# Side-chain substitutions in a minibinder against a DUF29 protein

The target is a DUF29 domain-containing protein from Nostocales.

Target sequence: MKSLAELIIESSLLLNQIDEHPDYKALLNKGYHPDLNLGDAQTALAYLLRELDPPSIPAPKIFEIEVSHE

Starting binder sequence: MSREERKRRAERKIRRSIYQFLSERGLSLYILNLALIRDPDEKLAYAKMIARENGISPEEAEEFERLVRELIRVASQ

Predicted complex (target, then binder):
Amino acid sequence: MKSLAELIIESSLLLNQIDEHPDYKALLNKGYHPDLNLGDAQTALAYLLRELDPPSIPAPKIFEIEVSHE
Amino acid sequence: MSREERKRRAERKIRRSIYQFLSERGLSLYILNLALIRDPDEKLAYAKMIARENGISPEEAEEFERLVRELIRVASQ
Repeated sequence: MKSLAELIIESSLLLNQIDEHPDYKALLNKGYHPDLNLGDAQTALAYLLRELDPPSIPAPKIFEIEVSHE
Repeated sequence: MSREERKRRAERKIRRSIYQFLSERGLSLYILNLALIRDPDEKLAYAKMIARENGISPEEAEEFERLVRELIRVASQ
């Protein structure tokens, strides 16, 4: 079962995919301009993730989750 | 309009500018991590790394770093 933190990170990755999707870009080019955008959604996810792992020391785990390297 | 509300509006405007900068360049993968970093020096260092590693021109990098510094400044008010 995935943790809530994993679900948040996966959701952020899906938002990145939407942001790059050609159909989404086509909507933007046609004048789609909402008051709330995908950046606001990403911010909401970041704030939720902060509540799950509040910092008392720099958080290398966050970088390990987001930075995948062979 | 209260001082707290003016601060929140200023922060939101700057965050949207940062989102747009990264999104336009195919760099949306950095948005979550940039938002998660609380320490101002670490956040700015991360922003500089993003620009350096992704071949962003010096002029564009200065604008991106300016947006990040402004976000840090407003958040500290």

All structures and binding outcomes here are predictions, with no experimental measurements behind them.

1. The first mutant combines N33→R in the binder's helix 2 with R38→D in the following loop, and it underperforms the starting baseline in silico. Binder N33 only grazes target I62, while binder R38 rests against target R50 despite their shared positive charge. Aspartate might seem a better partner, but the mutant cannot be placed reliably, and neither substitution can be blamed alone. Both are dropped.

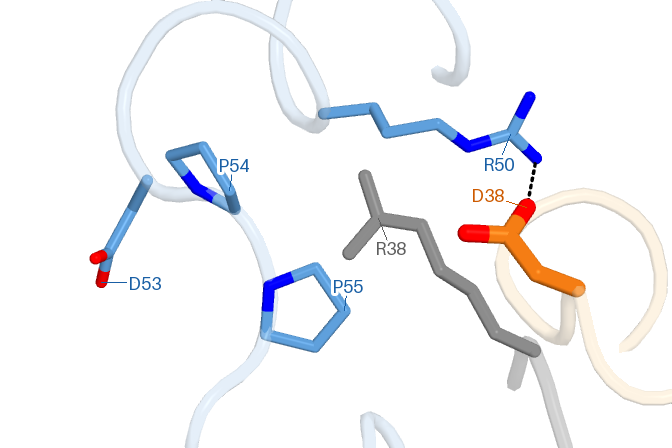
Binder R38→D near target R50, D53, P54 and P55, with the old side chain gray, the new one orange and target residues blue. Here and below, any dashes link polar atoms that lie close in one sampled model; only those that persist from model to model count as bonds in the text.

2. With R15→L in helix 1, the calculation shows no clear preference. Leucine lies against target T43 as arginine does, suggesting that a nonpolar surface can serve this contact. Elsewhere, binder E11 and S28 gain hydrogen bonds to target Y47 and N16, respectively, and binder L32 reaches target I9. These additions bring no net advantage, so R15 stays.

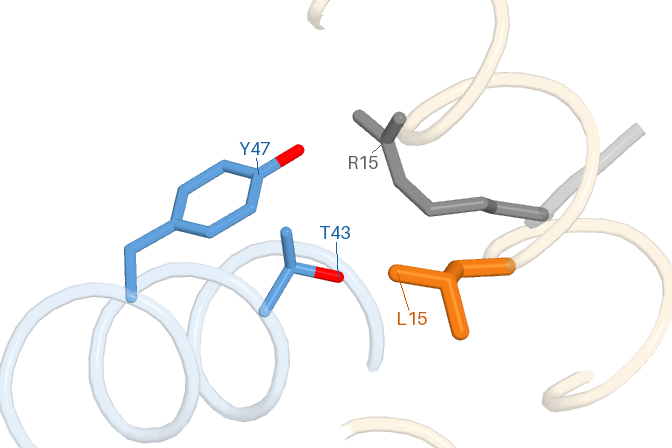
Binder R15→L beside target T43 and Y47.

3. Y19→R, also in helix 1, is strongly disfavored by the calculation. The baseline tyrosine hydrogen-bonds to target D19 and nestles against that residue and target N37, L38 and G39. Arginine could in principle pair with the aspartate, but no dependable binding mode emerges. A flexible, charged chain is probably a poor replacement for the flat ring, and tyrosine is retained.

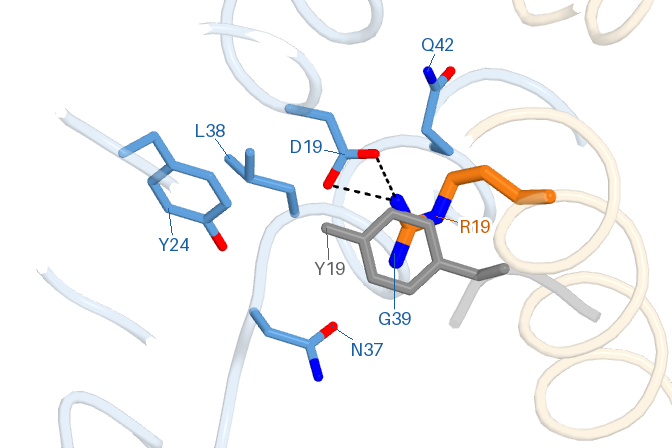
Binder Y19→R among target D19, Y24, N37, L38, G39 and Q42.

4. The N33→K mutant runs about level with the baseline in silico. Asparagine has only marginal contact with target I62, and lysine finds no lasting partner. This helix 2 position appears to contribute little to the interface, and the substitution is not adopted.

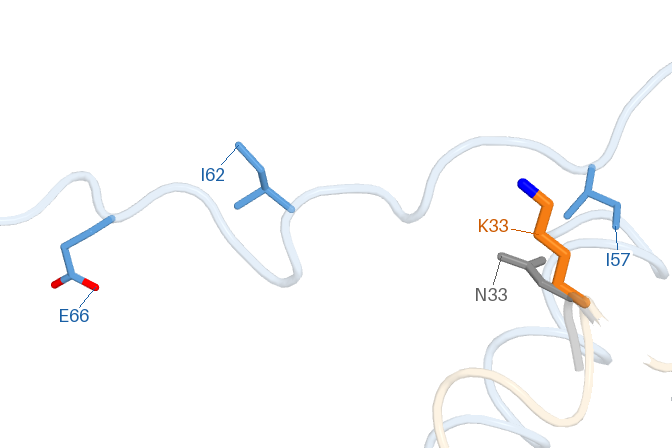
Binder N33→K with target I57, I62 and E66.

5. R16→D in helix 1 underperforms in silico. The baseline arginine forms a salt bridge with target D40 and a hydrogen bond to the backbone of target D35. The mutant's placement is uncertain, but a short, negative side chain would plausibly lose both interactions and be repelled by these acidic residues. Arginine stays.

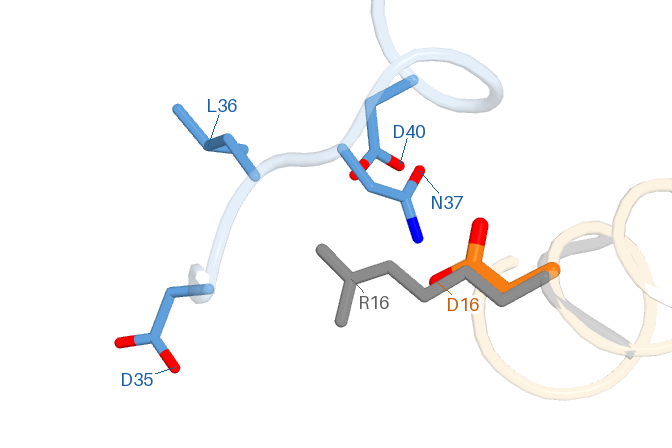
Binder R16→D, overlaid on the baseline's pose, near target D35, L36, N37 and D40.

6. Pairing R15→T with N33→A gives a mutant that the calculation disfavors. The original residues meet target T43 and, faintly, target I62, while the contacts of their replacements cannot be assigned with confidence. Threonine may be too short to reach across, although neither substitution is tested alone. The baseline is unchanged.

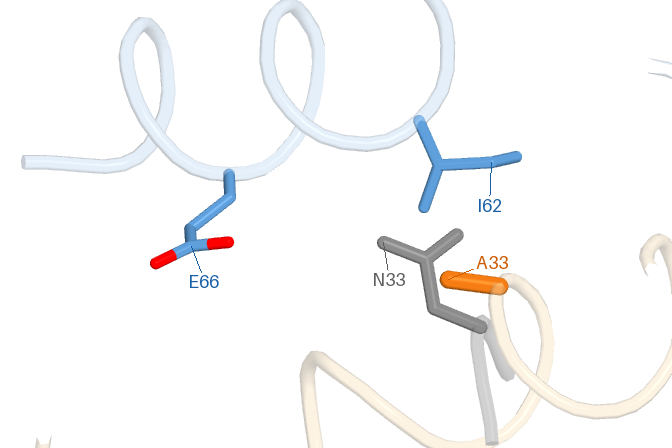
Binder N33→A near target I62 and E66.

7. S28→Y and N33→K, both in helix 2, together underperform in silico and are discarded. Binder S28 sits against target N16 and hydrogen-bonds to target D19. Because N33→K alone makes little difference, the tyrosine is the likelier cause. Its ring may not fit where serine's small hydroxyl does, though there is no trustworthy model of the complex to confirm this.

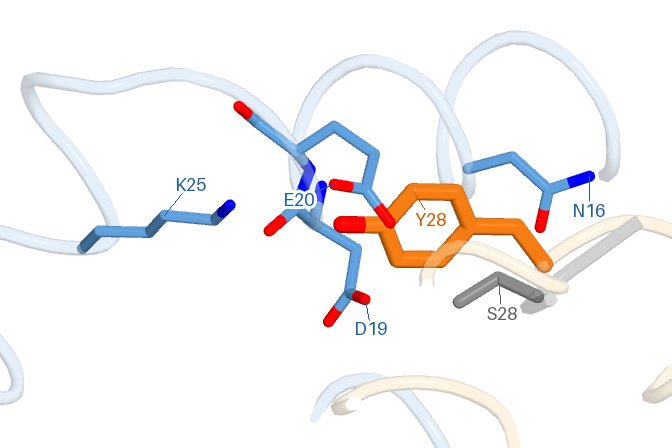
Binder S28→Y, superimposed on the baseline's pose, with target N16, D19, E20 and K25.

8. L36→E, at the end of helix 2, is disfavored by the calculation. Leucine lies against target L49, R50 and I62, a patch with considerable hydrocarbon surface. The glutamate mutant has no well-defined placement. The cost of partly burying a carboxylate probably outweighs any attraction to target R50, and leucine remains.

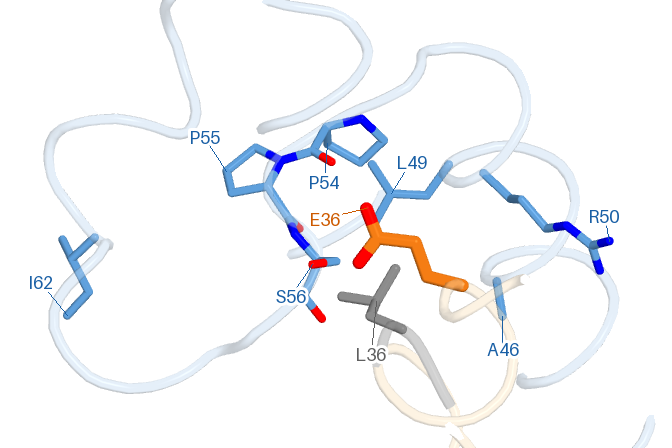
Binder L36→E with target residues including A46, L49, R50 and I62.

9. The Y19→L mutant underperforms in silico and is set aside. Leucine is hydrophobic, but it has no hydroxyl for target D19 and no flat face for target N37, L38 and G39. Its own contacts are uncertain. Taken with the arginine result, this suggests that the site rewards tyrosine's combination of shape and hydrogen bonding.

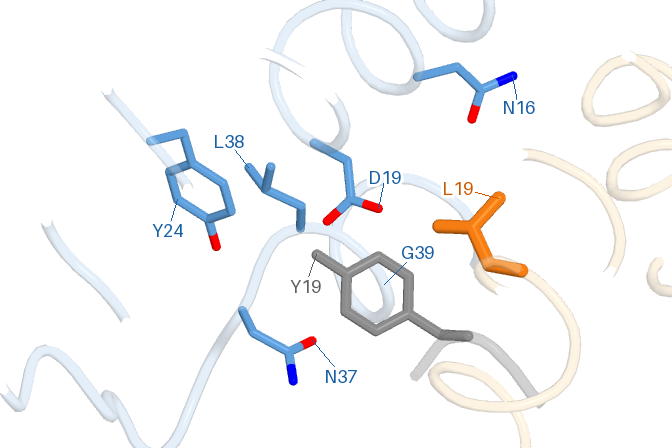
Binder Y19→L among target N16, D19, Y24, N37, L38 and G39.

10. R15→K is disfavored by the calculation, so arginine is kept. Lysine preserves the positive charge, but the model is too uncertain to show whether the contact with target T43 survives. Since uncharged leucine is tolerated here, charge alone seems not to be what this position needs.

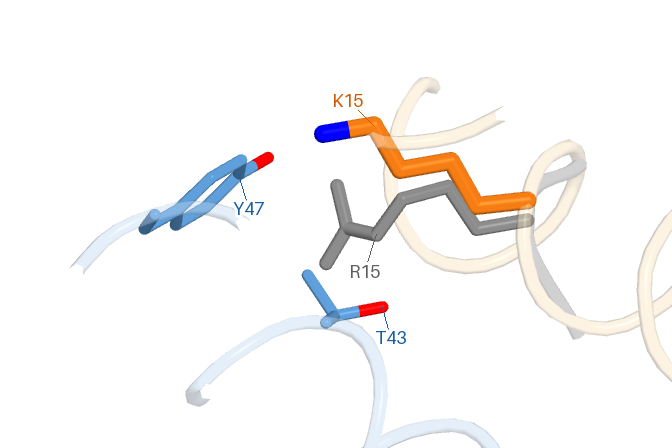
Binder R15→K, laid over the baseline's pose, beside target T43 and Y47.

11. L29→M in helix 2 outperforms the baseline in silico. Leucine brushes target N16 and E66, and methionine keeps only a light touch on N16, so the contacts do not explain the gain. An unbranched, flexible side chain may simply settle more easily at the interface edge. This mutant becomes the baseline.

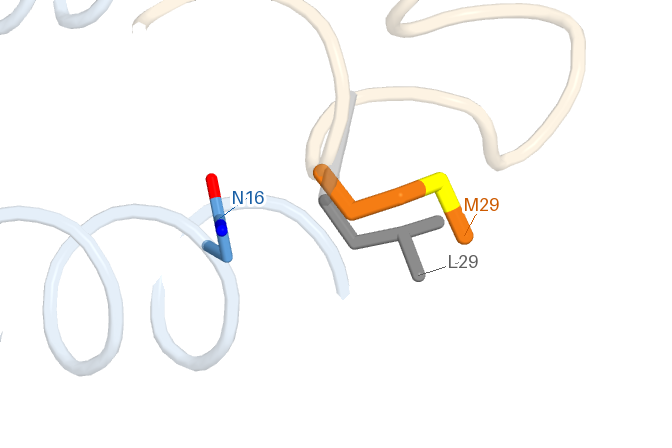
Binder L29→M next to target N16.

12. Adding S28→N and the loop substitution I37→Y produces a mutant that underperforms in silico. Binder N28 still hydrogen-bonds to target D19 and adds bonds to the side chain and backbone of target N16. Binder position 37 trades a glancing contact with target R50 for equally faint ones with target I62 and F63. Meanwhile, binder S23 loses its hydrogen bond to target D19, and binder K43 is no longer near the like charge of target R50. The lost bond may matter, but the effects of the two substitutions cannot be separated. Neither is kept.

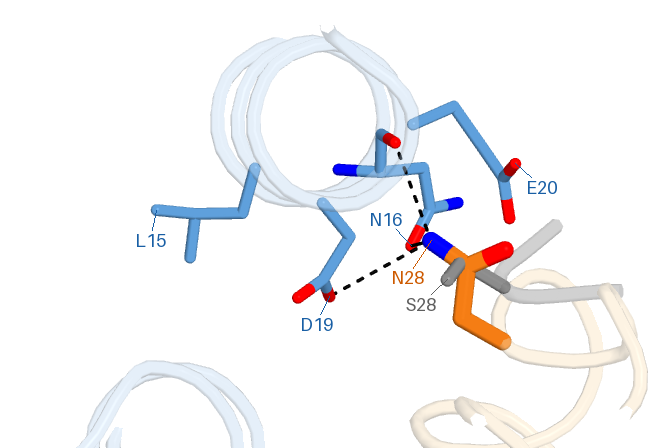
Binder S28→N with target L15, N16, D19 and E20.

13. R15→Y is disfavored by the calculation and is not carried forward. Where arginine rests against target T43, tyrosine merely skims T43 and Y47. Losses also appear farther away: binder L32 leaves target L45, and target R50 loses both its hydrogen bond to the backbone of binder A35 and its packing with binder R38. The rigid ring may shift how the whole binder sits.

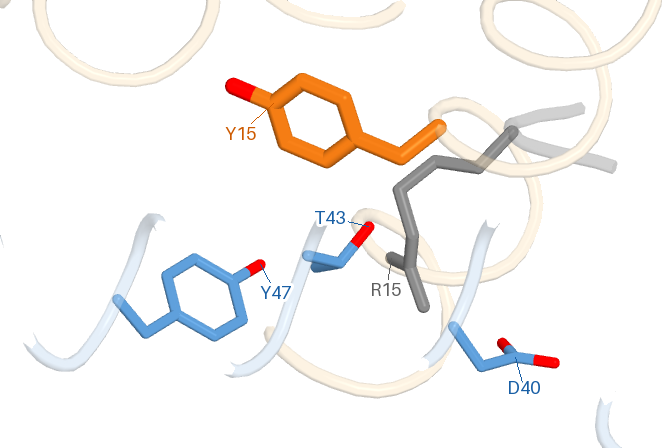
Binder R15→Y near target D40, T43 and Y47.

14. The mutant carrying Y19→H and N33→V underperforms by a wide margin in silico. No reliable bound arrangement is found. In the baseline, binder N33 only grazes target P58, A59 and P60, whereas binder Y19 engages target D19 and N37 through G39. Histidine's smaller ring is therefore the likelier problem, consistent with the other replacements of Y19, though it is not tested separately. Both substitutions are dropped.

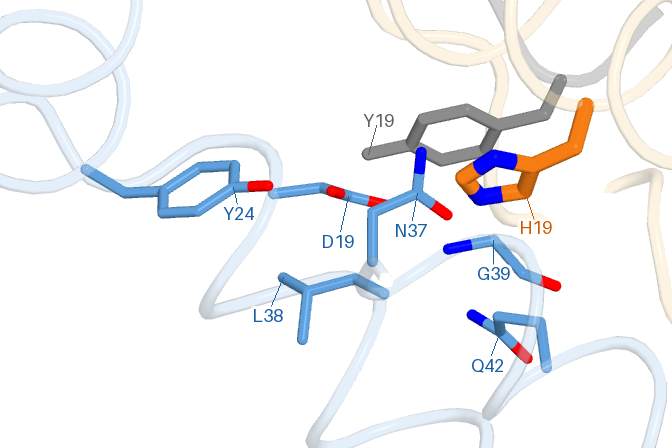
Binder Y19→H among target D19, Y24, N37, L38, G39 and Q42.

15. Q20→Y in helix 1 and M29→F in helix 2 are together favored by the calculation. Binder Q20 has no consistent partner, while Y20 lightly touches target L28, H33 and N37. Binder F29 keeps methionine's faint contact with target N16 and adds one with target F63. The clearer changes lie elsewhere: binder R15 gains a salt bridge with target D40, binder R16 hydrogen-bonds to the backbone of target P34, and the backbone of binder S23 bonds to target K25. The rings may help seat these polar groups, but neither can be credited alone. Both enter the baseline.

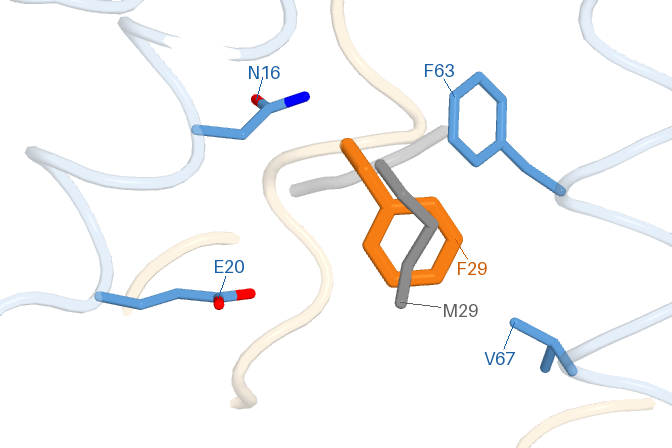
Binder M29→F with target N16, E20, F63 and V67.

16. S23→Q in helix 1 outperforms the baseline in silico and is kept. Serine hydrogen-bonds to target D19 and K25, whereas the longer glutamine bonds to the backbone of D19 and leans against target L28. Binder R16 gains a hydrogen bond to the backbone of target H33, and binder F29 and I31 settle against target N16 and G39, respectively. Target R50 loses a hydrogen bond to the backbone of binder L36 but is also relieved of the nearby positive charge of binder K43. Glutamine's reach plausibly allows a closer fit across both helices.

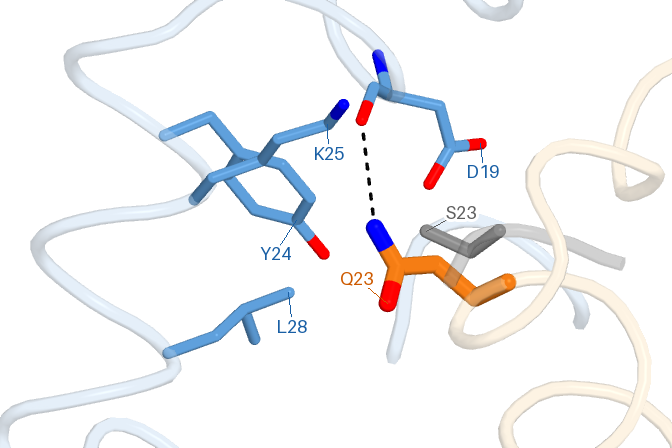
Binder S23→Q beside target D19, Y24, K25 and L28.

The best design overall carries Q20→Y, S23→Q and L29→F, the last by way of methionine. It far outperforms the starting binder in silico, and its interface is predicted with confidence.

Final binder sequence: MSREERKRRAERKIRRSIYYFLQERGLSFYILNLALIRDPDEKLAYAKMIARENGISPEEAEEFERLVRELIRVASQ

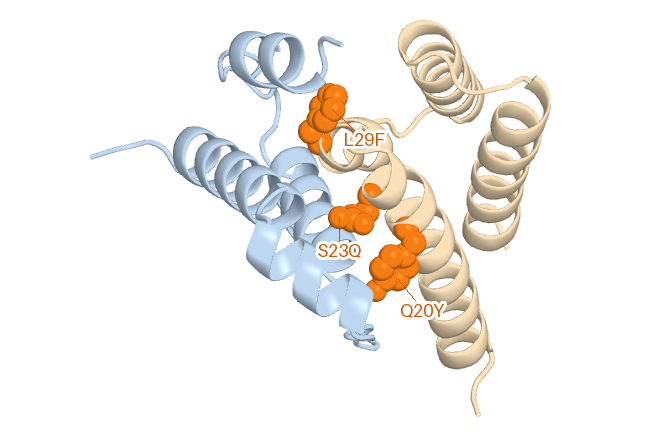
The whole final complex, with the target pale blue, the binder pale orange and side chains that differ from the start as orange spheres.

Against this target, the predictions favor a binder whose helix 1 supplies mostly polar contacts. Tyrosine at position 19 appears central, hydrogen-bonding to target D19 and Y24 while covering target N37 through G39. Arginines suit binder positions 15 and 16, the first meeting target D40 and T43 and the second the backbone of target H33 and P34. At binder position 23, glutamine is preferred to serine.

On helix 2, the predictions favor a small hydrogen-bonding serine at position 28, facing target D19, followed by a nonpolar surface. Binder F29 meets target N16, while binder I31, L32, A35 and L36 line the target helix from G39 to R50. Aromatic residues at binder positions 20 and 29 are favored as a pair, and position 33 shows no benefit from the changes tried.

The calculations argue against replacing binder Y19, placing acidic residues at 16 or 36, using lysine or tyrosine at 15 and, less certainly, enlarging position 28. Added hydrogen bonds or a seemingly complementary charge do not by themselves improve predicted binding.